# Redesigning a minibinder against a DjlA-domain protein

The target is the co-chaperone DjlA N-terminal domain-containing protein from a Cytophagales bacterium.

Target sequence: MFKHFEMMTAWTIADFLTYIYQLVANADMQADEGEITIIKSQVEKVLITHFGIAQYSYSDCMQKIQASEGVSLLNCTDVIRRLMPTFEFRPEVKNDIFNDLQSIAISDNDFSTAEHEIINFIKQVFLTVEMPLNS

Starting binder: MTPEEREYARLEQILSDLRQKLFARVLNKDITKAEHNRFEARLYVLTKQERAAKKKVKAERAQ

Every structure and binding effect described here is a computed prediction, not a measurement.

## The first helix and the target's Glu117 and Leu73

Step 1 changes serine 16 to threonine in the binder's first helix, where the serine hydrogen-bonds to the target's Glu117. Relative to the starting design, our first incumbent, this makes a poorer predicted binder. Threonine keeps the hydrogen bond, so the contacts do not explain the loss. Its branch at the beta carbon may simply sit less comfortably in a helix.

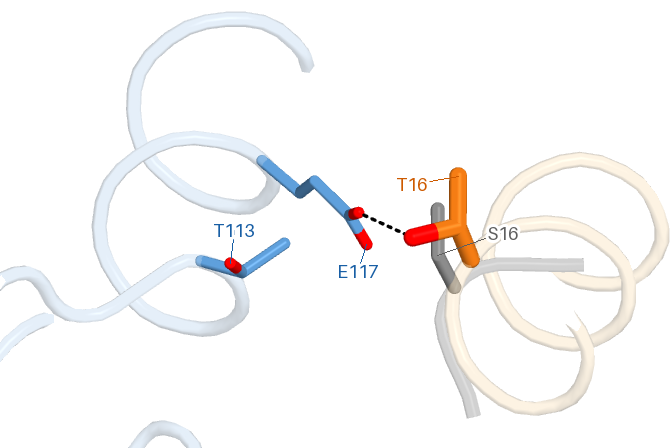
Serine 16 to threonine near the target's Thr113 and Glu117, with the old side chain gray, the new one orange and target residues blue. These views use one predicted model apiece and draw its polar contacts as dashes; the discussion ignores those that don't recur across predictions.

Step 2 changes leucine 22 to methionine, further along the helix, where the leucine only grazes the target's Leu73. Against the target, this makes for an essentially unchanged binder in the prediction, and the incumbent stays. Methionine does settle against Leu73, but exchanging one sizeable nonpolar side chain for another seems to matter little.

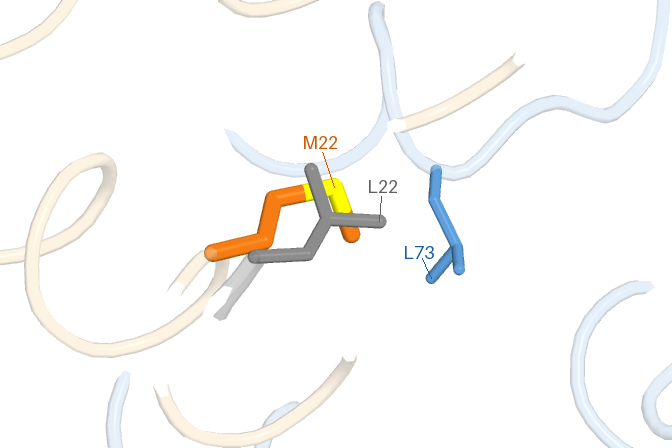
Leucine 22 to methionine, with the target's Leu73.

## Both helices around the target's Leu73 and Met29

Step 3 changes glutamate 40 to lysine in the second helix, at a position with no consistent target contact. Predicted affinity improves, and this design becomes the incumbent. The lysine finds no lasting partner either, so the contacts offer no explanation for the gain.

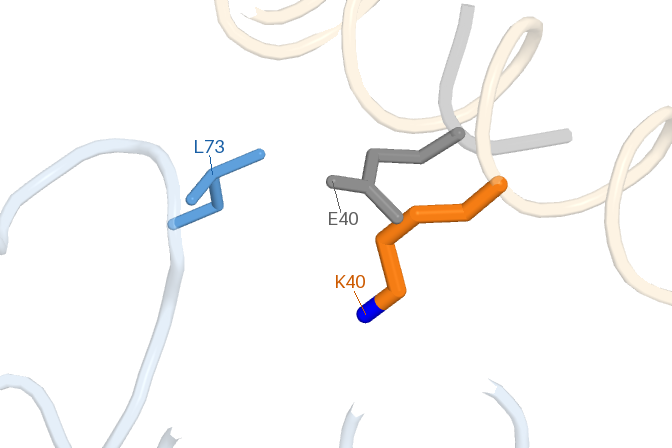
Glutamate 40 to lysine, with the target's Leu73.

Step 4 changes leucine 22 to threonine. In the present incumbent, that leucine rests against the target's Leu73. The change makes a much poorer predicted binder and is dropped. Threonine does not hold the contact, and the binder shifts on the target. Its Phe23 comes away from the target's Glu117 and Ile118, and its Val26 from Leu73, while its Lys40 meets the target's Leu74. Since methionine is tolerated, I infer that position 22 needs nonpolar reach, which a short, partly polar side chain lacks.

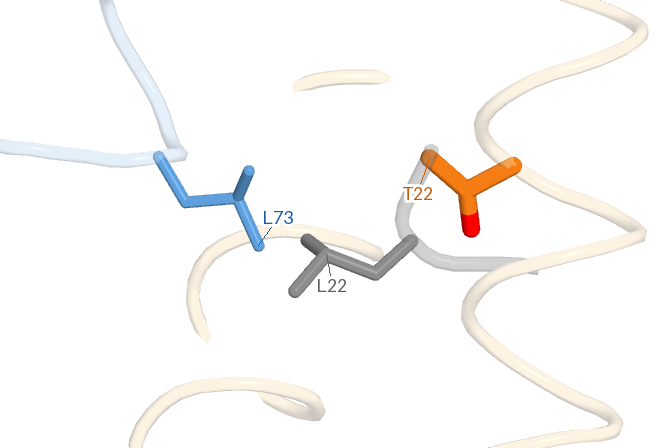
Leucine 22 to threonine, with the target's Leu73.

Step 5 changes lysine 48 to proline in the second helix, where the lysine lies against the target's Met29. This makes for a worse binder in the model, so the lysine stays. Proline loses Met29, and the effects spread: the binder's Leu22 and Val26 leave the target's Leu73, and its Lys33 leaves Leu74, although its Leu27 picks up the target's Val125. Proline has no backbone NH to donate within a helix, so a distortion could account for these distant changes.

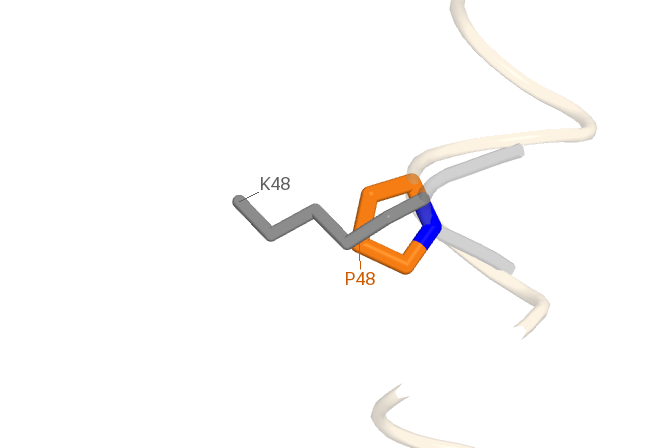
Lysine 48 to proline, with the old binder laid onto the new pose and no target residue close enough to draw.

## The end of the first helix and the loop

Step 6 changes valine 26 to lysine, replacing a side chain that sits against the target's Leu73. Predicted affinity is badly compromised, and the valine is kept. The model no longer places the binder with confidence, so there are no new contacts worth reading. The likely problem is a long, charged side chain at a hydrophobic contact, where it would have to give up water.

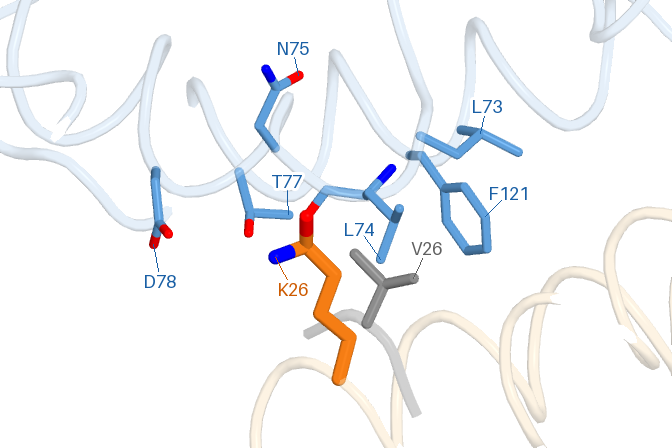
Valine 26 to lysine, with target residues including Leu73, Leu74, Asp78 and Phe121.

Step 7 changes leucine 27 to phenylalanine, next door, where the leucine contacts the target's Phe121. Relative to the incumbent, this makes a better predicted binder, and it is carried forward. The ring keeps Phe121 and extends along that target helix to Gln124, Val125 and Thr128, while the residue's backbone hydrogen-bonds to the target's Arg81. A broad, flat side chain probably covers surface here that leucine leaves exposed.

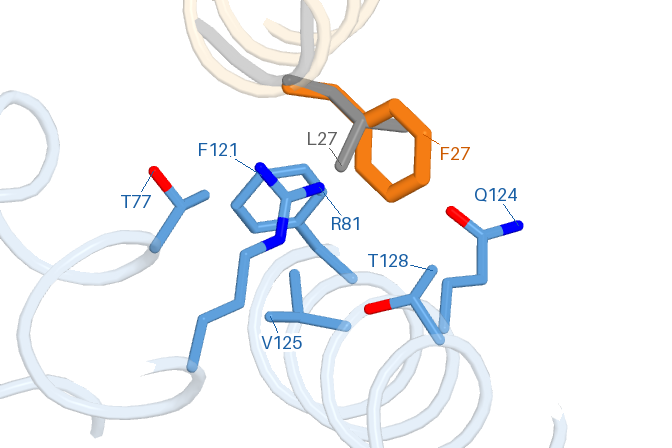
Leucine 27 to phenylalanine, with the target's Arg81, Phe121, Gln124, Val125 and Thr128.

Step 8 changes isoleucine 31 to valine in the loop between the binder's helices. The isoleucine just brushes the target's Leu74. The change makes for a far worse predicted binder and is discarded. No reliable docked arrangement emerges, which is a lot to follow from removing one carbon. So light a contact hardly explains it; the isoleucine may instead help set the shape of the loop.

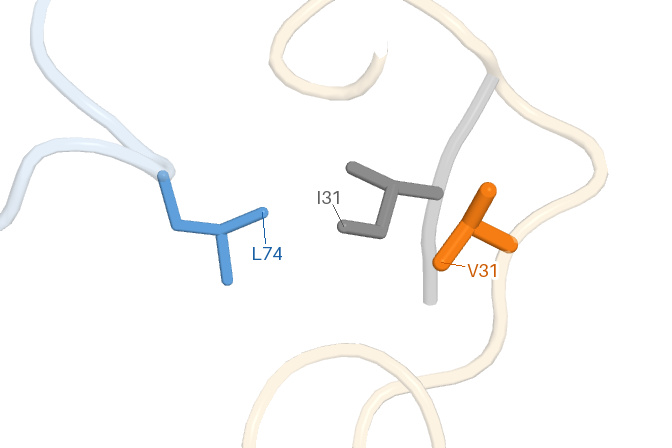
Isoleucine 31 to valine beside the target's Leu74, with the variant laid onto the earlier design's pose.

## The polar edges and the loop

Step 9 changes glutamate 12 to phenylalanine, lysine 33 to tyrosine, arginine 51 to tyrosine and lysine 54 to histidine. In the incumbent, Glu12 hydrogen-bonds to the target's Thr113, and Lys33 lies on its Leu74. Arg51 forms a salt bridge with the target's Asp28 and leans on its Met29, while Lys54 both packs and pairs with its Asp110. Modelled affinity falls steeply, and none of the changes is kept. The binder's placement becomes uncertain. Replacing positive charges that face aspartates with largely neutral rings is a plausible cause, but the blame cannot be assigned to any one change.

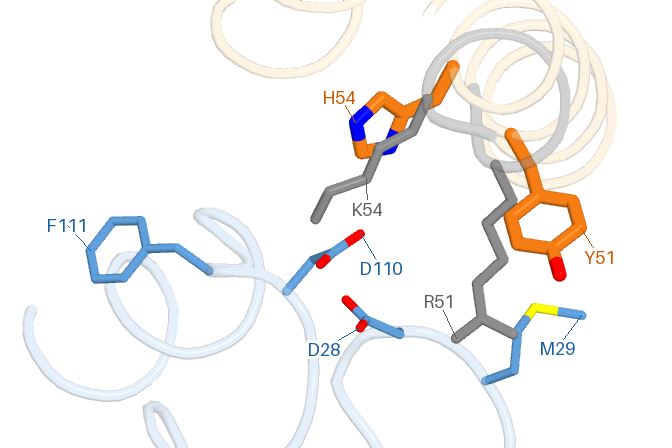
Lysine 54 to histidine and arginine 51 to tyrosine, with the target's Asp28, Met29, Asp110 and Phe111.

Step 10 changes isoleucine 31 to leucine, again at the loop position that skims the target's Leu74. Compared with the incumbent, this makes a much poorer predicted binder, so isoleucine remains. Leucine has no persistent target contact, and the binder's nearby Lys33 loses Leu74 too. Valine keeps isoleucine's beta branch and leucine keeps its size, yet neither serves. That suggests the loop depends on isoleucine's particular shape.

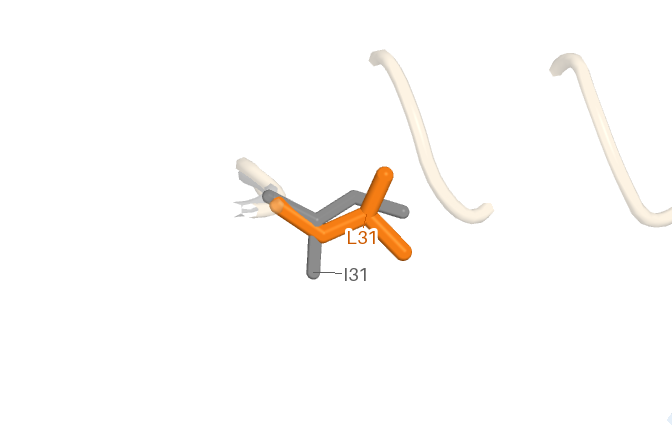
Isoleucine 31 to leucine, with the old binder laid onto the new pose and no target residue within drawing range.

## The middle of the first helix

Step 11 changes phenylalanine 23 to histidine. This ring sits among the target's Leu73, Glu117, Ile118 and Phe121. The change makes for a far worse binder by prediction and is rejected. The model cannot settle on a binding geometry. Histidine is smaller and more polar, and it probably fills this mostly greasy site poorly while bringing in nitrogens that need hydrogen-bond partners.

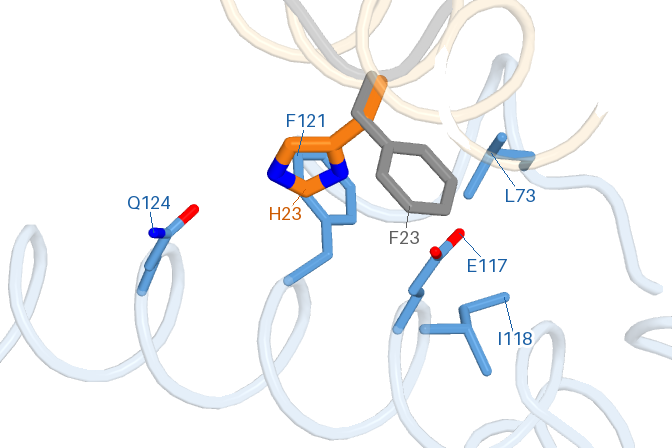
Phenylalanine 23 to histidine on the earlier design's pose, with target residues including Leu73, Glu117, Ile118 and Phe121.

Step 12 changes isoleucine 14 to leucine, at a position that does not regularly touch the target. Predicted affinity is about the same, and the incumbent stands. Leucine also stays clear of the target, so the same swap that is so costly in the loop apparently has little to disturb here.

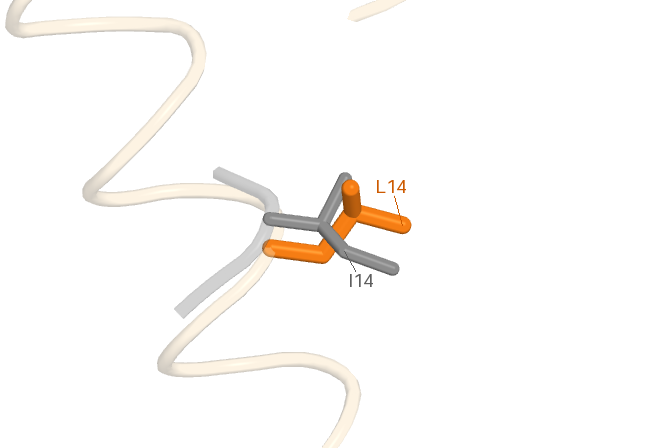
Isoleucine 14 to leucine, with no target residue near enough to show.

## The second helix's charges and the pocket by the target's Phe121

Step 13 changes lysine 33 to asparagine, lysine 48 to valine, arginine 51 to valine and lysine 58 to glutamine. On the target, these residues respectively rest on Leu74, graze Met29, bridge to Asp28 while touching Met29, and bridge to Asp110. Relative to the incumbent, the set makes a much poorer predicted binder and is abandoned. There is no trustworthy complex to inspect. Every change removes a positive charge, so lost attraction to the target's aspartates is a reasonable guess, though the individual effects cannot be separated.

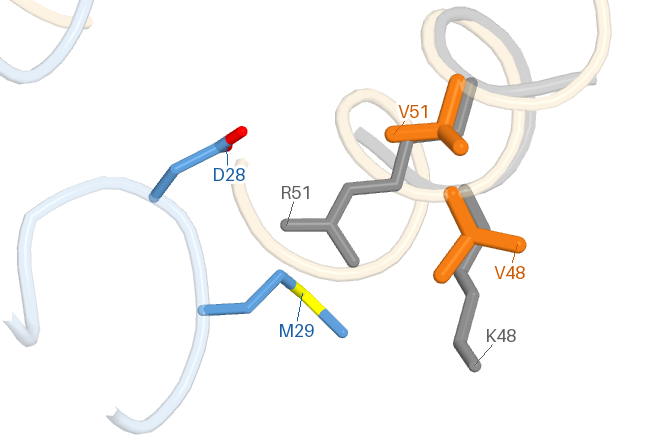
Arginine 51 to valine and lysine 48 to valine by the target's Asp28 and Met29, with the variant laid onto the earlier design's pose.

Step 14 changes phenylalanine 23 to tryptophan, back in the first helix, at the site lined by the target's Leu73, Glu117, Ile118 and Phe121. This makes for a far worse predicted binder, and phenylalanine stays. Once more the docking is unresolved. With both a smaller and a larger ring faring badly, each carrying nitrogen, I read this as a snug site suited to phenylalanine's size and nonpolar character.

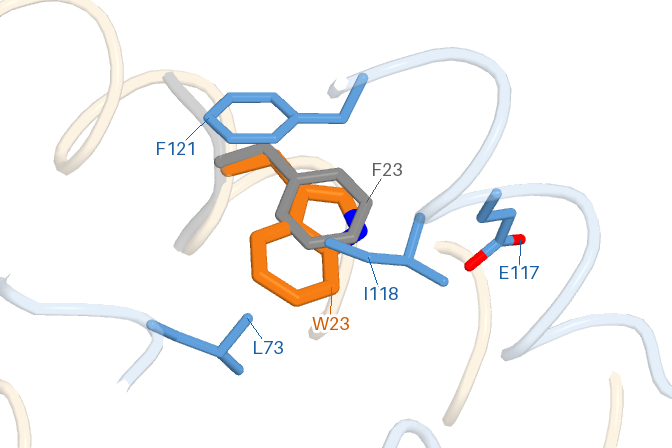
Phenylalanine 23 to tryptophan, with the target's Leu73, Glu117, Ile118 and Phe121.

Step 15 changes lysine 58 to isoleucine near the end of the second helix, where the lysine forms a salt bridge with the target's Asp110. Computed affinity drops sharply, and the change is set aside. The binder has no well-defined position on the target. Isoleucine cannot pair with a carboxylate, so this salt bridge probably matters despite its peripheral location. Losing it could also have contributed to step 13.

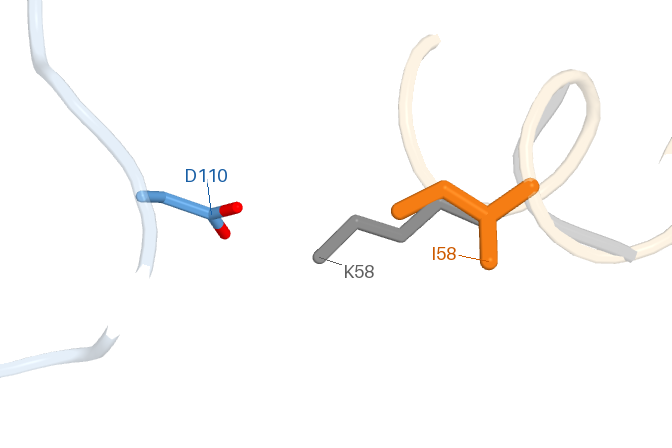
Lysine 58 to isoleucine near the target's Asp110, with the variant laid onto the earlier design's pose.

## The helices facing the target's Leu74, Met29 and Glu117

Step 16 changes isoleucine 14 to leucine, histidine 36 to phenylalanine, lysine 40 to glutamate and lysine 55 to arginine. Only His36 has a regular target contact, with Leu74. Relative to the incumbent, the combination makes a better predicted binder, and all four changes go forward. Phe36 now spans the target's Leu73 and Leu74, while the other new residues remain off the interface. A nonpolar ring against these leucines is an attractive explanation, but it is not tested alone. Leu14 makes little difference by itself in step 12, and Glu40 reverses step 3, so the lysine there is evidently not required for this gain.

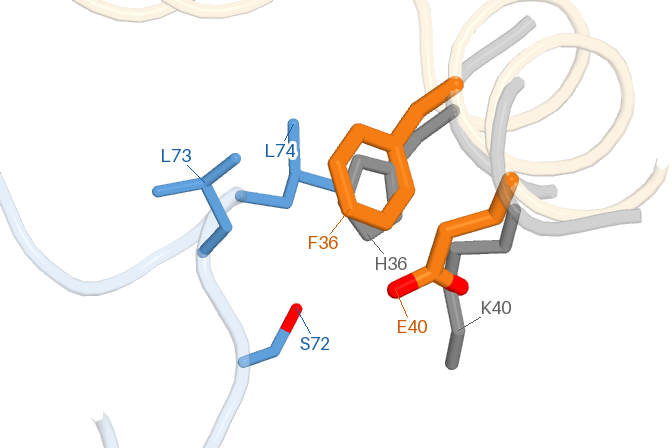
Histidine 36 to phenylalanine and lysine 40 to glutamate, with the target's Ser72, Leu73 and Leu74.

Step 17 changes tyrosine 44 to histidine in the second helix, where the tyrosine lies against the target's Met29. This makes for a roughly equivalent binder in the prediction, and the incumbent keeps its tyrosine. Histidine makes only glancing contact with Met29, and the backbone hydrogen bond from the binder's Phe27 to the target's Arg81 disappears. Neither interaction seems decisive in this design.

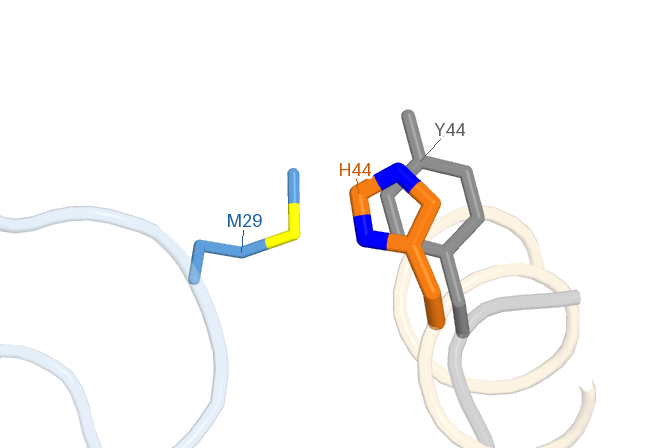
Tyrosine 44 to histidine, with the target's Met29.

Step 18 changes arginine 19 to lysine in the first helix. The arginine lies over the target's Ala114 and forms a salt bridge with its Glu117. Predicted affinity is severely compromised, so arginine is retained. Lysine preserves the salt bridge but loses Ala114. Charge alone therefore seems insufficient: arginine's reach and flat guanidinium group probably let it pack and pair at once.

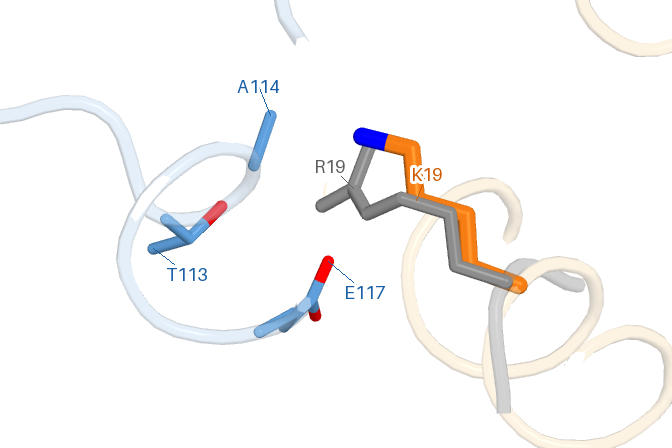
Arginine 19 to lysine, with the target's Thr113, Ala114 and Glu117.

## The whole interface

The best design is the one from step 16, predicted to bind far better than the start and modelled with a confident interface. It differs from the start by Leu14, Phe27, Phe36 and Arg55, with position 40 back at glutamate.

Final binder: MTPEEREYARLEQLLSDLRQKLFARVFNKDITKAEFNRFEARLYVLTKQERAAKRKVKAERAQ

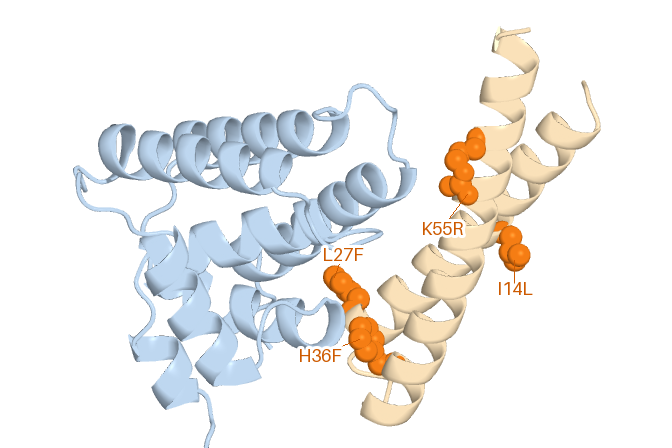
The whole final complex, with the target pale blue, the binder pale orange and side chains that differ from the start as orange spheres.

## What this target wants

The predictions favor a hydrophobic center over the target's Leu73, Leu74, Ile118 and Phe121. In the binder, that means phenylalanine at 23, leucine or methionine at 22, valine at 26, and phenylalanine at 27 reaching toward the target's Val125 and Thr128. Phenylalanine at 36 fits the pattern, though its support comes from a combined change.

Around that center, they favor polar side chains matched to the target's acids: the binder's Ser16 and Arg19 at Glu117, and its Lys58 at Asp110. The binder's Arg51 and Lys54, facing the target's Asp28 and Asp110, look worth keeping but are only tested in groups. Positions 14 and 44 tolerate the replacements tried.

The predictions argue against polar or charged residues in the center, a different ring at 23, proline within the second helix, and stripping that helix of positive charge. They also warn against trusting conservative swaps, since the binder's Ser16, Arg19 and loop residue Ile31 are each preferred to their close chemical relatives.